The target is a DUF4168 domain-containing protein from Hymenobacter.

Target sequence: MTLKPLLLVAGLLAATAPSFAQTTPAAVAAATQTREMAERLKLNEAQYIRLLRVNRTRLDRQQEIELANKTNPARRSTLLAELQGQYEQECSRILSPSQLSQLQQDGSLPTGVANGNG

Starting nanobody, numbered sequentially along the chain: QVQLQESGGGLEQPGGSLRLSCATSGVTSGILFMGWYRQAPGKQRELVATFSSGGTTNYADFVEGRFTISRDNAKNTVYLQMNGLRPEDTAVYYCHALDIDPRSGDLPKYWGQGTQVTVSS

Predicted structure:
């Protein structure tokens, strides 16, 4: 029995709670991934801030797609592939050509597509 | 909980020098970036120089090699050595820090009160 109280809570509640009550796994994962990228790629502050925002949005959306499509792997893969394309486009607008080349050659782009073969 | 305190501003002649200091206090898990921004009257605040926790420095193009950012980790202090001052360098200079909240992943920004640098002929 799959309850949808998580989706209803996420869709109905405004973020009015104190900031410490707003901790999310996606926010923590985004911070971890962005820190690793920054150290490897020598990101400047503007790049760091922009990529953290991109990673946070991507990871939130990835989790939403996975939860909403648990029993539909074809649709899940399609949506994750679209998300990966958007993510790669955002990275190309933020990173220098040399940073982007290094990230792609290392195969270390954090993505749900790597998990889902999207 | 990071507090930043600037000092070292003042009045100088063109071609002169000033050294700005920014002392850091408060509890943090780790500051990711520190540096300096400036704001001239009627203009938006703009980057001057930053120093990352990994040692990477970044300077705005208008610096043209005249300013040097450095740090003294023992004193939790970041410096901006400003040489070859020009009248267009006249602005309030703000110390800036970007921290990370390890629980939420948020990137809190901290600003000092600002220190006035005036370069006049």
């Amino acid at each position: 029995m799959t309850l949808k109280p998580l989706l209803l809570v996420a869709g109905l509640l405004a973020a009015t709670a104190p900031s410490f009550a707003q901790t999310t796994p996606a926010a923590v994962a985004a911070a971890t991934q962005t820190r690793e990228m920054a150290e490897r790629l020598k990101l400047n502050e503007a790049q760091y801030i922009r990529l953290l925002r991109v990673n946070r949005t991507r990871l939130d959306r990835q989790q939403e797609i996975e939860l909403a499509n648990k029993t539909n792997p074809a649709r899940r893969s399609t949506l994750l592939a679209e998300l990966q394309g958007q993510y790669e486009q955002e990275c190309s607008r933020i990173l220098s050509p040399s940073q982007l080349s290094q990230l792609q050659q290392d195969g270390s782009l954090p993505t749900g597509v790597a998990n889902g073969n999207g | 909980q990071v507090q930043l305190q600037e000092s070292g501003g003042g009045l100088e002649q063109p071609g002169g020098s000033l050294r700005l200091s920014c002392a850091t206090s408060g509890v943090t898990s780790g500051i990711l970036f520190m540096g300096w921004y400036r704001q001239a009257p009627g203009k938006q605040r703009e980057l001057v120089a930053t120093f990352s926790s990994g040692g990477t420095t970044n300077y705005a193009d208008f610096v043209e090699g005249r300013f040097t950012i450095s740090r003294d980790n023992a004193k939790n202090t970041v410096y901006l050595q400003m040489n070859g001052l020009r009248p267009e360098d006249t602005a309030v200079y703000y110390c800036h820090a970007l921290d990370i909240d390890p629980r939420s992943g948020d990137l809190p920004k901290y600003w000092g009160q600002g220190t006035q640098v005036t370069v006049s002929s």

All structures and binding outcomes here are computed predictions, not measurements.

Could T56D, R103E, S104W and K109L give the binder a tighter hold on the target?

Prediction: No, a looser hold. The original residues, in CDR2 and CDR3, only graze the target, and the new design cannot be placed reliably. Three substitutions make the binder more negative and one adds bulk, but the contacts do not reveal which matters.

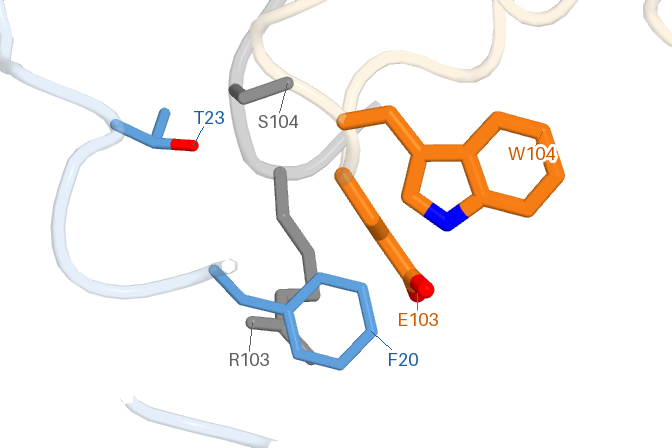
R103E and S104W near target Phe20 and Thr23, with old side chains gray, new ones orange and target residues blue. Each close-up shows one of several predicted models, with close polar atoms joined by dashes; only those that persist from model to model count as bonds in the text.

Could F33A and L98T cost the binder some of its grip?

Prediction: Yes, the modelled grip loosens. Phe33 in CDR1 lies against target Asn44, Glu45 and Tyr48, and Leu98 in CDR3 against target Glu45 and Ile49. No dependable binding position emerges with the smaller replacements, perhaps because they remove hydrophobic surface from this patch.

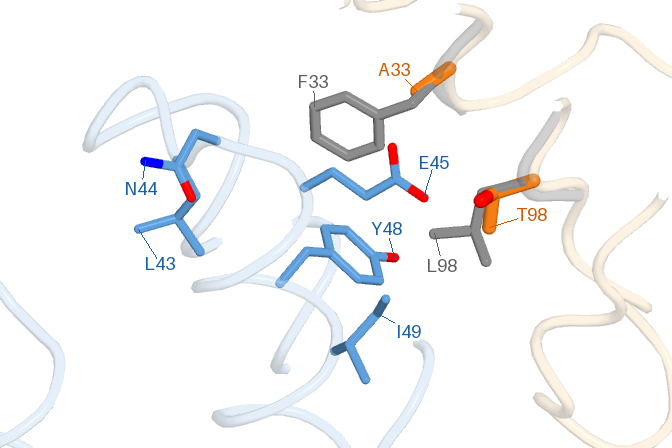
F33A and L98T, overlaid on the earlier pose, near target Asn44, Glu45, Tyr48 and Ile49.

Does pairing F33T with S104A help or hurt?

Prediction: It hurts. Binder Ser104 only brushes target Thr23 and Ala27, so losing the well-packed Phe33 ring is the likelier cause. The new contacts are too uncertain to confirm this.

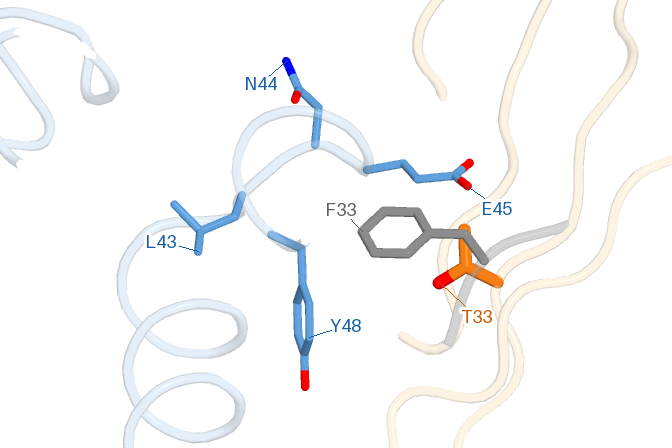
F33T, overlaid on the earlier pose, near target Asn44, Glu45 and Tyr48.

Could F33Q, T50Y, G105A and D106Q tighten the binder's hold?

Prediction: No, a looser hold is expected. Of the four original residues, only Phe33 rests firmly on the target. Trading its ring for polar glutamine may be responsible, although the design has no clear placement and the other substitutions could contribute.

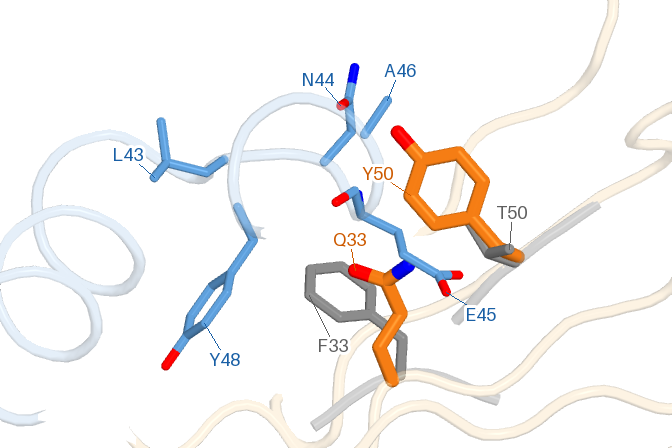
F33Q and T50Y, overlaid on the earlier pose, near target Asn44, Glu45 and Tyr48.

Could G30N and L32V, both in CDR1, cost the binder some grip?

Prediction: No, the computed grip tightens, making this the best design so far. Position 30 has no lasting contact before or after, and Val32 meets target Tyr48 as leucine does. Elsewhere, binder Ile100 settles against target Ala31. The loops may sit differently, but neither substitution can be credited alone.

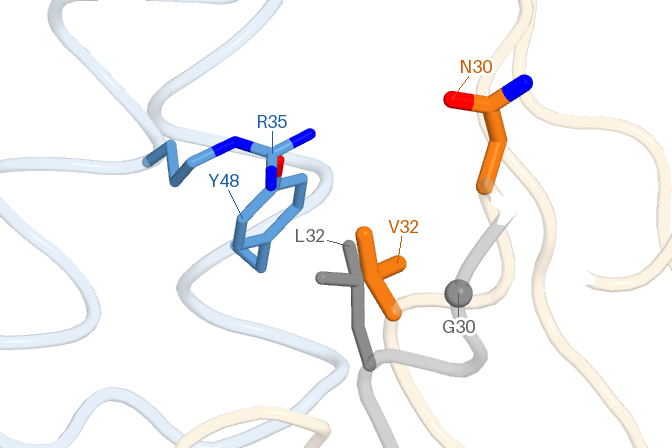
L32V and G30N with target Arg35 and Tyr48.

Does combining V32L with L98Q help or hurt?

Prediction: It hurts badly. Val32 and Leu98 cover target Tyr48, Glu45 and Ile49, whereas this design finds no convincing fit. Leucine at 32 is compatible with the starting interface, which points suspicion at polar Gln98 beside the target's hydrophobic Ile49.

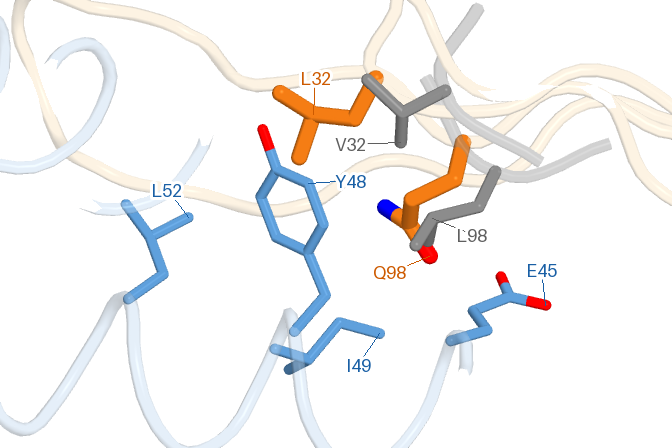
L98Q and V32L near target Glu45, Tyr48, Ile49 and Leu52.

Could F33L and L98R give the binder a tighter hold?

Prediction: No, the modelled hold is far looser. Both original residues press on the target's stretch from Asn44 to Ile49, and no reliable arrangement replaces those contacts. Arginine could in principle pair with target Glu45, but this patch appears to prefer the existing nonpolar shapes.

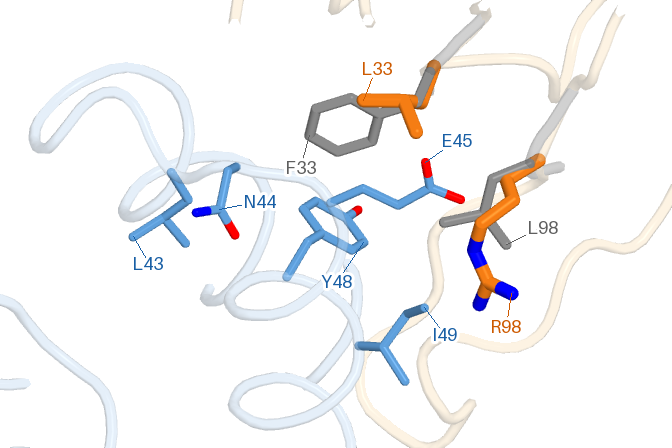
F33L and L98R, overlaid on the earlier pose, near target Asn44, Glu45, Tyr48 and Ile49.

Could G105L cost the binder some of its grip?

Prediction: No, the predicted grip tightens, and Leu105 is kept. Glycine at this CDR3 position only skims target Ala27, Leu52 and Arg56, while leucine nestles against Ala27 and Arg56. Filling that space apparently outweighs the loss of contact between binder Ile100 and target Ala31.

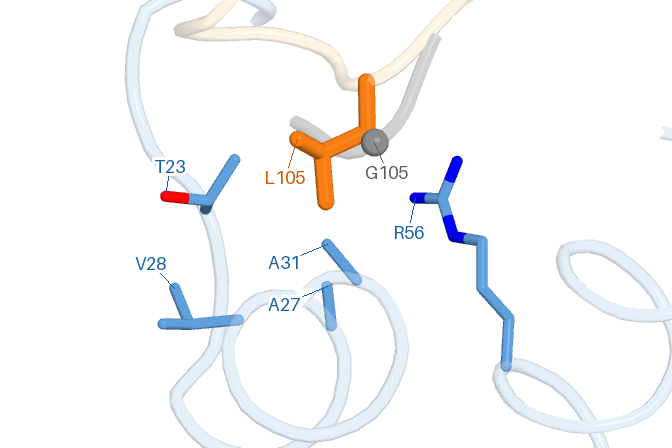
G105L among target Ala27, Val28, Ala31 and Arg56.

Does L98F together with L105S help or hurt?

Prediction: It hurts greatly, leaving the binder's placement uncertain. Serine offers little to replace leucine's packing against target Ala27 and Arg56, and phenylalanine may be too bulky beside target Glu45 and Ile49. Either could explain the loss.

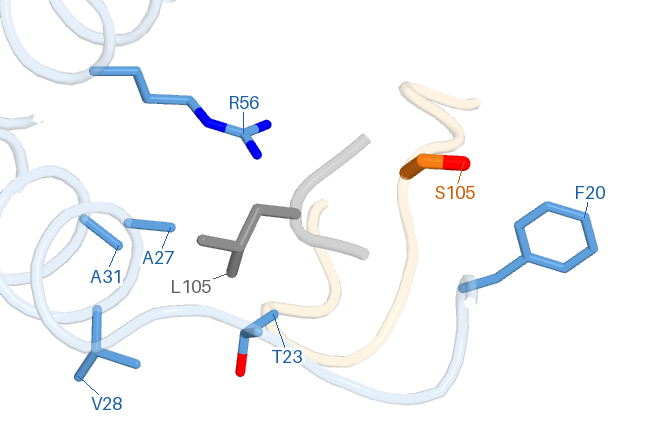
L105S, overlaid on the earlier pose, near target Ala27, Ala31 and Arg56.

Could N58D and D99S strengthen the binder's hold?

Prediction: Yes, a tighter hold is expected, and both carry forward. Asp58 in CDR2 rests against target Asn44 just as asparagine does, and position 99 in CDR3 has no persistent target contact in either form. The pair relocates a negative charge, but the contacts do not explain the gain.

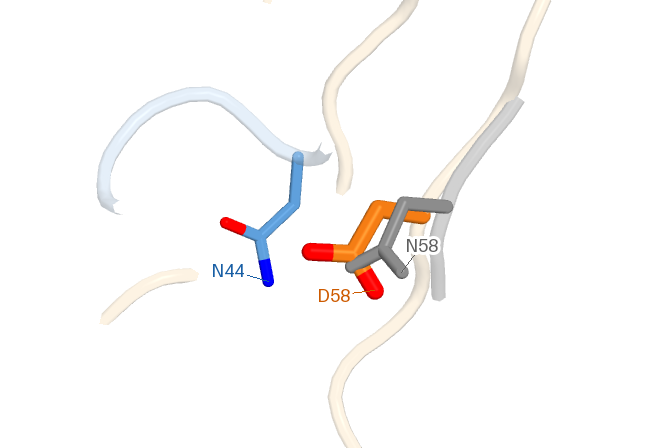
N58D beside target Asn44.

Could R103K and S104T weaken the binder's grip?

Prediction: No, the computed grip stays about as before, and neither is kept. Lys103 forms a backbone hydrogen bond to target Thr23, which arginine only brushes. Meanwhile, position 104 loses its backbone hydrogen bond to target Arg56, so gain and loss may cancel.

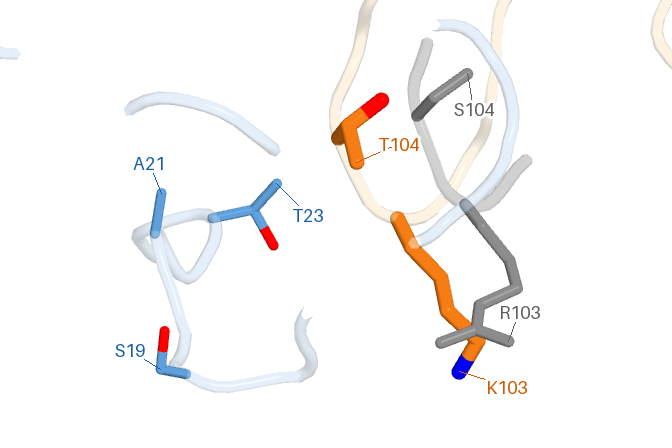
R103K and S104T near target Ser19, Ala21 and Thr23.

Does I100M with R103K help or hurt?

Prediction: It hurts. Met100 sits more firmly on target Ala31 than isoleucine does, but Lys103 only grazes target Gln22 and Thr23, and binder Ser104 loses its backbone hydrogen bond to target Arg56. With no new bond to compensate, that loss may outweigh the added packing.

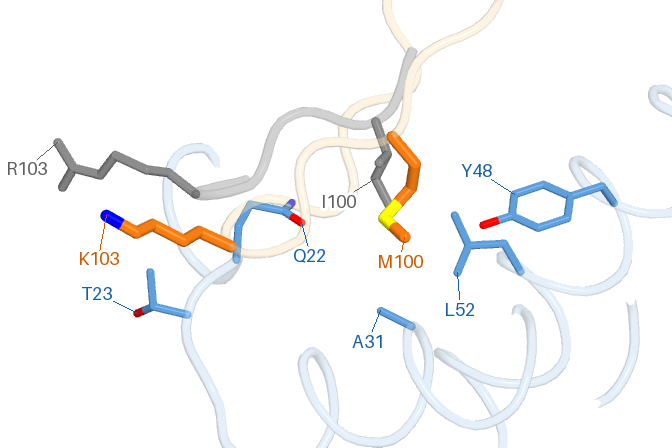
R103K and I100M with target Gln22, Thr23, Ala31, Tyr48 and Leu52.

Could D58H, I100M, S104T and L105T give the binder a tighter hold?

Prediction: Yes, the modelled hold tightens, and all four enter the best design so far. His58 retains contact with target Asn44 and adds a hydrogen bond to the backbone of target Lys42. Flexible Met100 lies against target Ala31, Arg35, Tyr48 and Leu52, replacing isoleucine's glancing contacts.

Thr104 keeps the backbone bond to target Arg56 and adds packing against Gln22. Thr105, which has both a methyl and a hydroxyl, still meets target Ala27 and Ala31, reaches Leu52 and now hydrogen-bonds to Arg56. Binder Arg103 also settles onto target Thr23. Since I100M and S104T bring no overall gain in their earlier pairings, any benefit from them may depend on their neighbours.

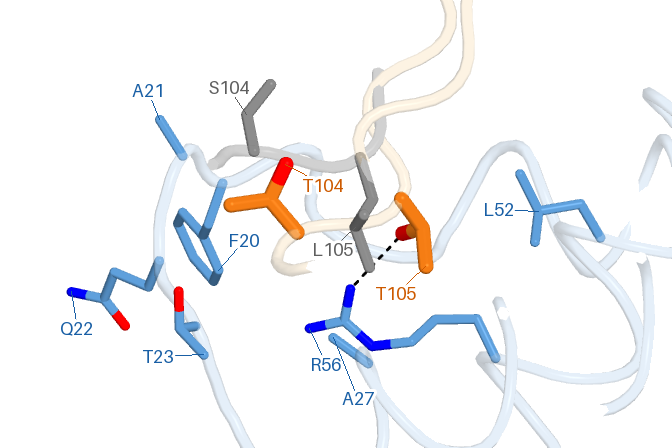
L105T and S104T near target Gln22, Ala27, Leu52 and Arg56.

Could G54Y, L98W, T104R and T105F cost the binder some grip?

Prediction: Yes, the expected grip loosens sharply, with no trustworthy binding position. Gly54 in CDR2 hardly reaches target Glu39, but Leu98 is packed against the target and both threonines hydrogen-bond to its Arg56. Four larger side chains may overcrowd the interface, and Phe105 has no hydroxyl to offer.

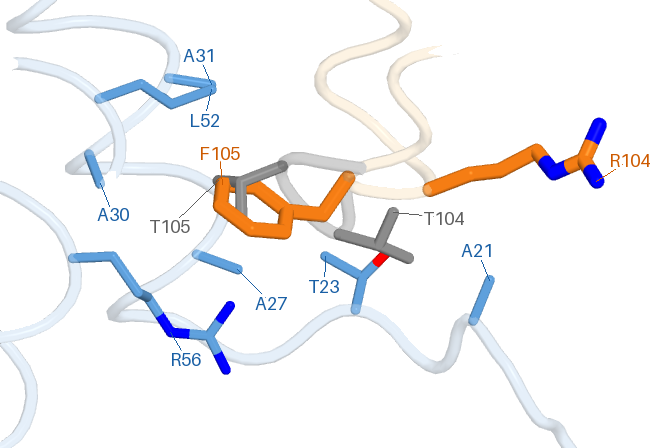
T105F and T104R near target Thr23, Ala27, Leu52 and Arg56.

Does T104S alone help or hurt?

Prediction: It hurts, so Thr104 stays. Serine gives up the packing against target Gln22 and the backbone bond to Arg56, only skimming Ala27 and Ala31. New contact between binder Leu107 and target Tyr48 does not make up the difference. Threonine's extra methyl probably helps seat this version of the loop.

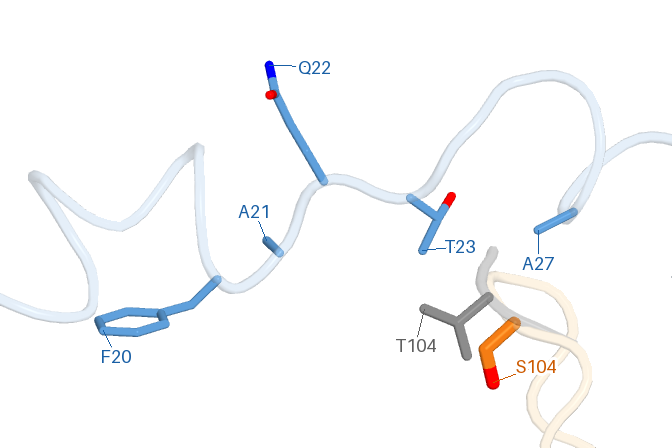
T104S near target Gln22, Thr23 and Ala27.

Could S53K tighten the binder's hold?

Prediction: No, the predicted hold stays similar, and Ser53 remains. This CDR2 serine makes no consistent contact, and lysine only just reaches target Glu39. Opposite charges meeting so loosely probably add little.

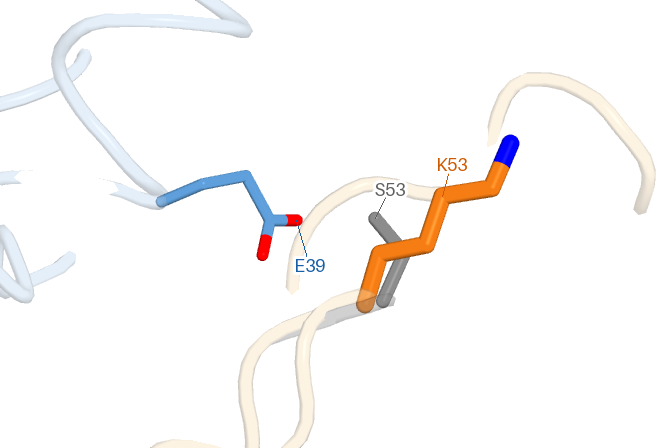
S53K beside target Glu39.

The best design overall carries G30N, L32V, N58H, D99S, I100M, S104T and G105T. Its interface is modelled with confidence, and it is predicted to bind far better than the starting nanobody.

Final sequence: QVQLQESGGGLEQPGGSLRLSCATSGVTSNIVFMGWYRQAPGKQRELVATFSSGGTTHYADFVEGRFTISRDNAKNTVYLQMNGLRPEDTAVYYCHALSMDPRTTDLPKYWGQGTQVTVSS

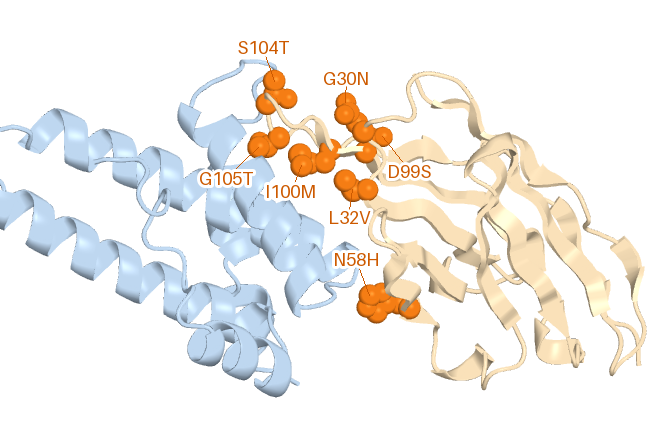
The final complex, with the target pale blue, the binder pale orange and side chains that differ from the start as orange spheres.

The predictions favor a hydrophobic core of binder Val32, Phe33, Leu98 and Leu107 against the target's Asn44 to Leu52 stretch, with binder His96 and framework Tyr37 hydrogen-bonding to target Glu45. Beside it, binder Thr56 rests on target Lys42, and His58 supplies a hydrogen bond to that residue's backbone.

In CDR3, they favor a combination of flexible, nonpolar methionine at 100, spanning target Ala31, Arg35, Tyr48 and Leu52, and compact threonines at 104 and 105 that both pack and hydrogen-bond to target Arg56. Glycine at 105 appears to leave useful space empty, and serine at 104 serves this loop less well.

Above all, the predictions favor keeping the aromatic ring at 33 and the medium-sized aliphatic side chain at 98. Every design that replaces either fares worse, although always alongside other substitutions. Avoid smaller or polar residues at 33, and polar, charged or bulky aromatic ones at 98.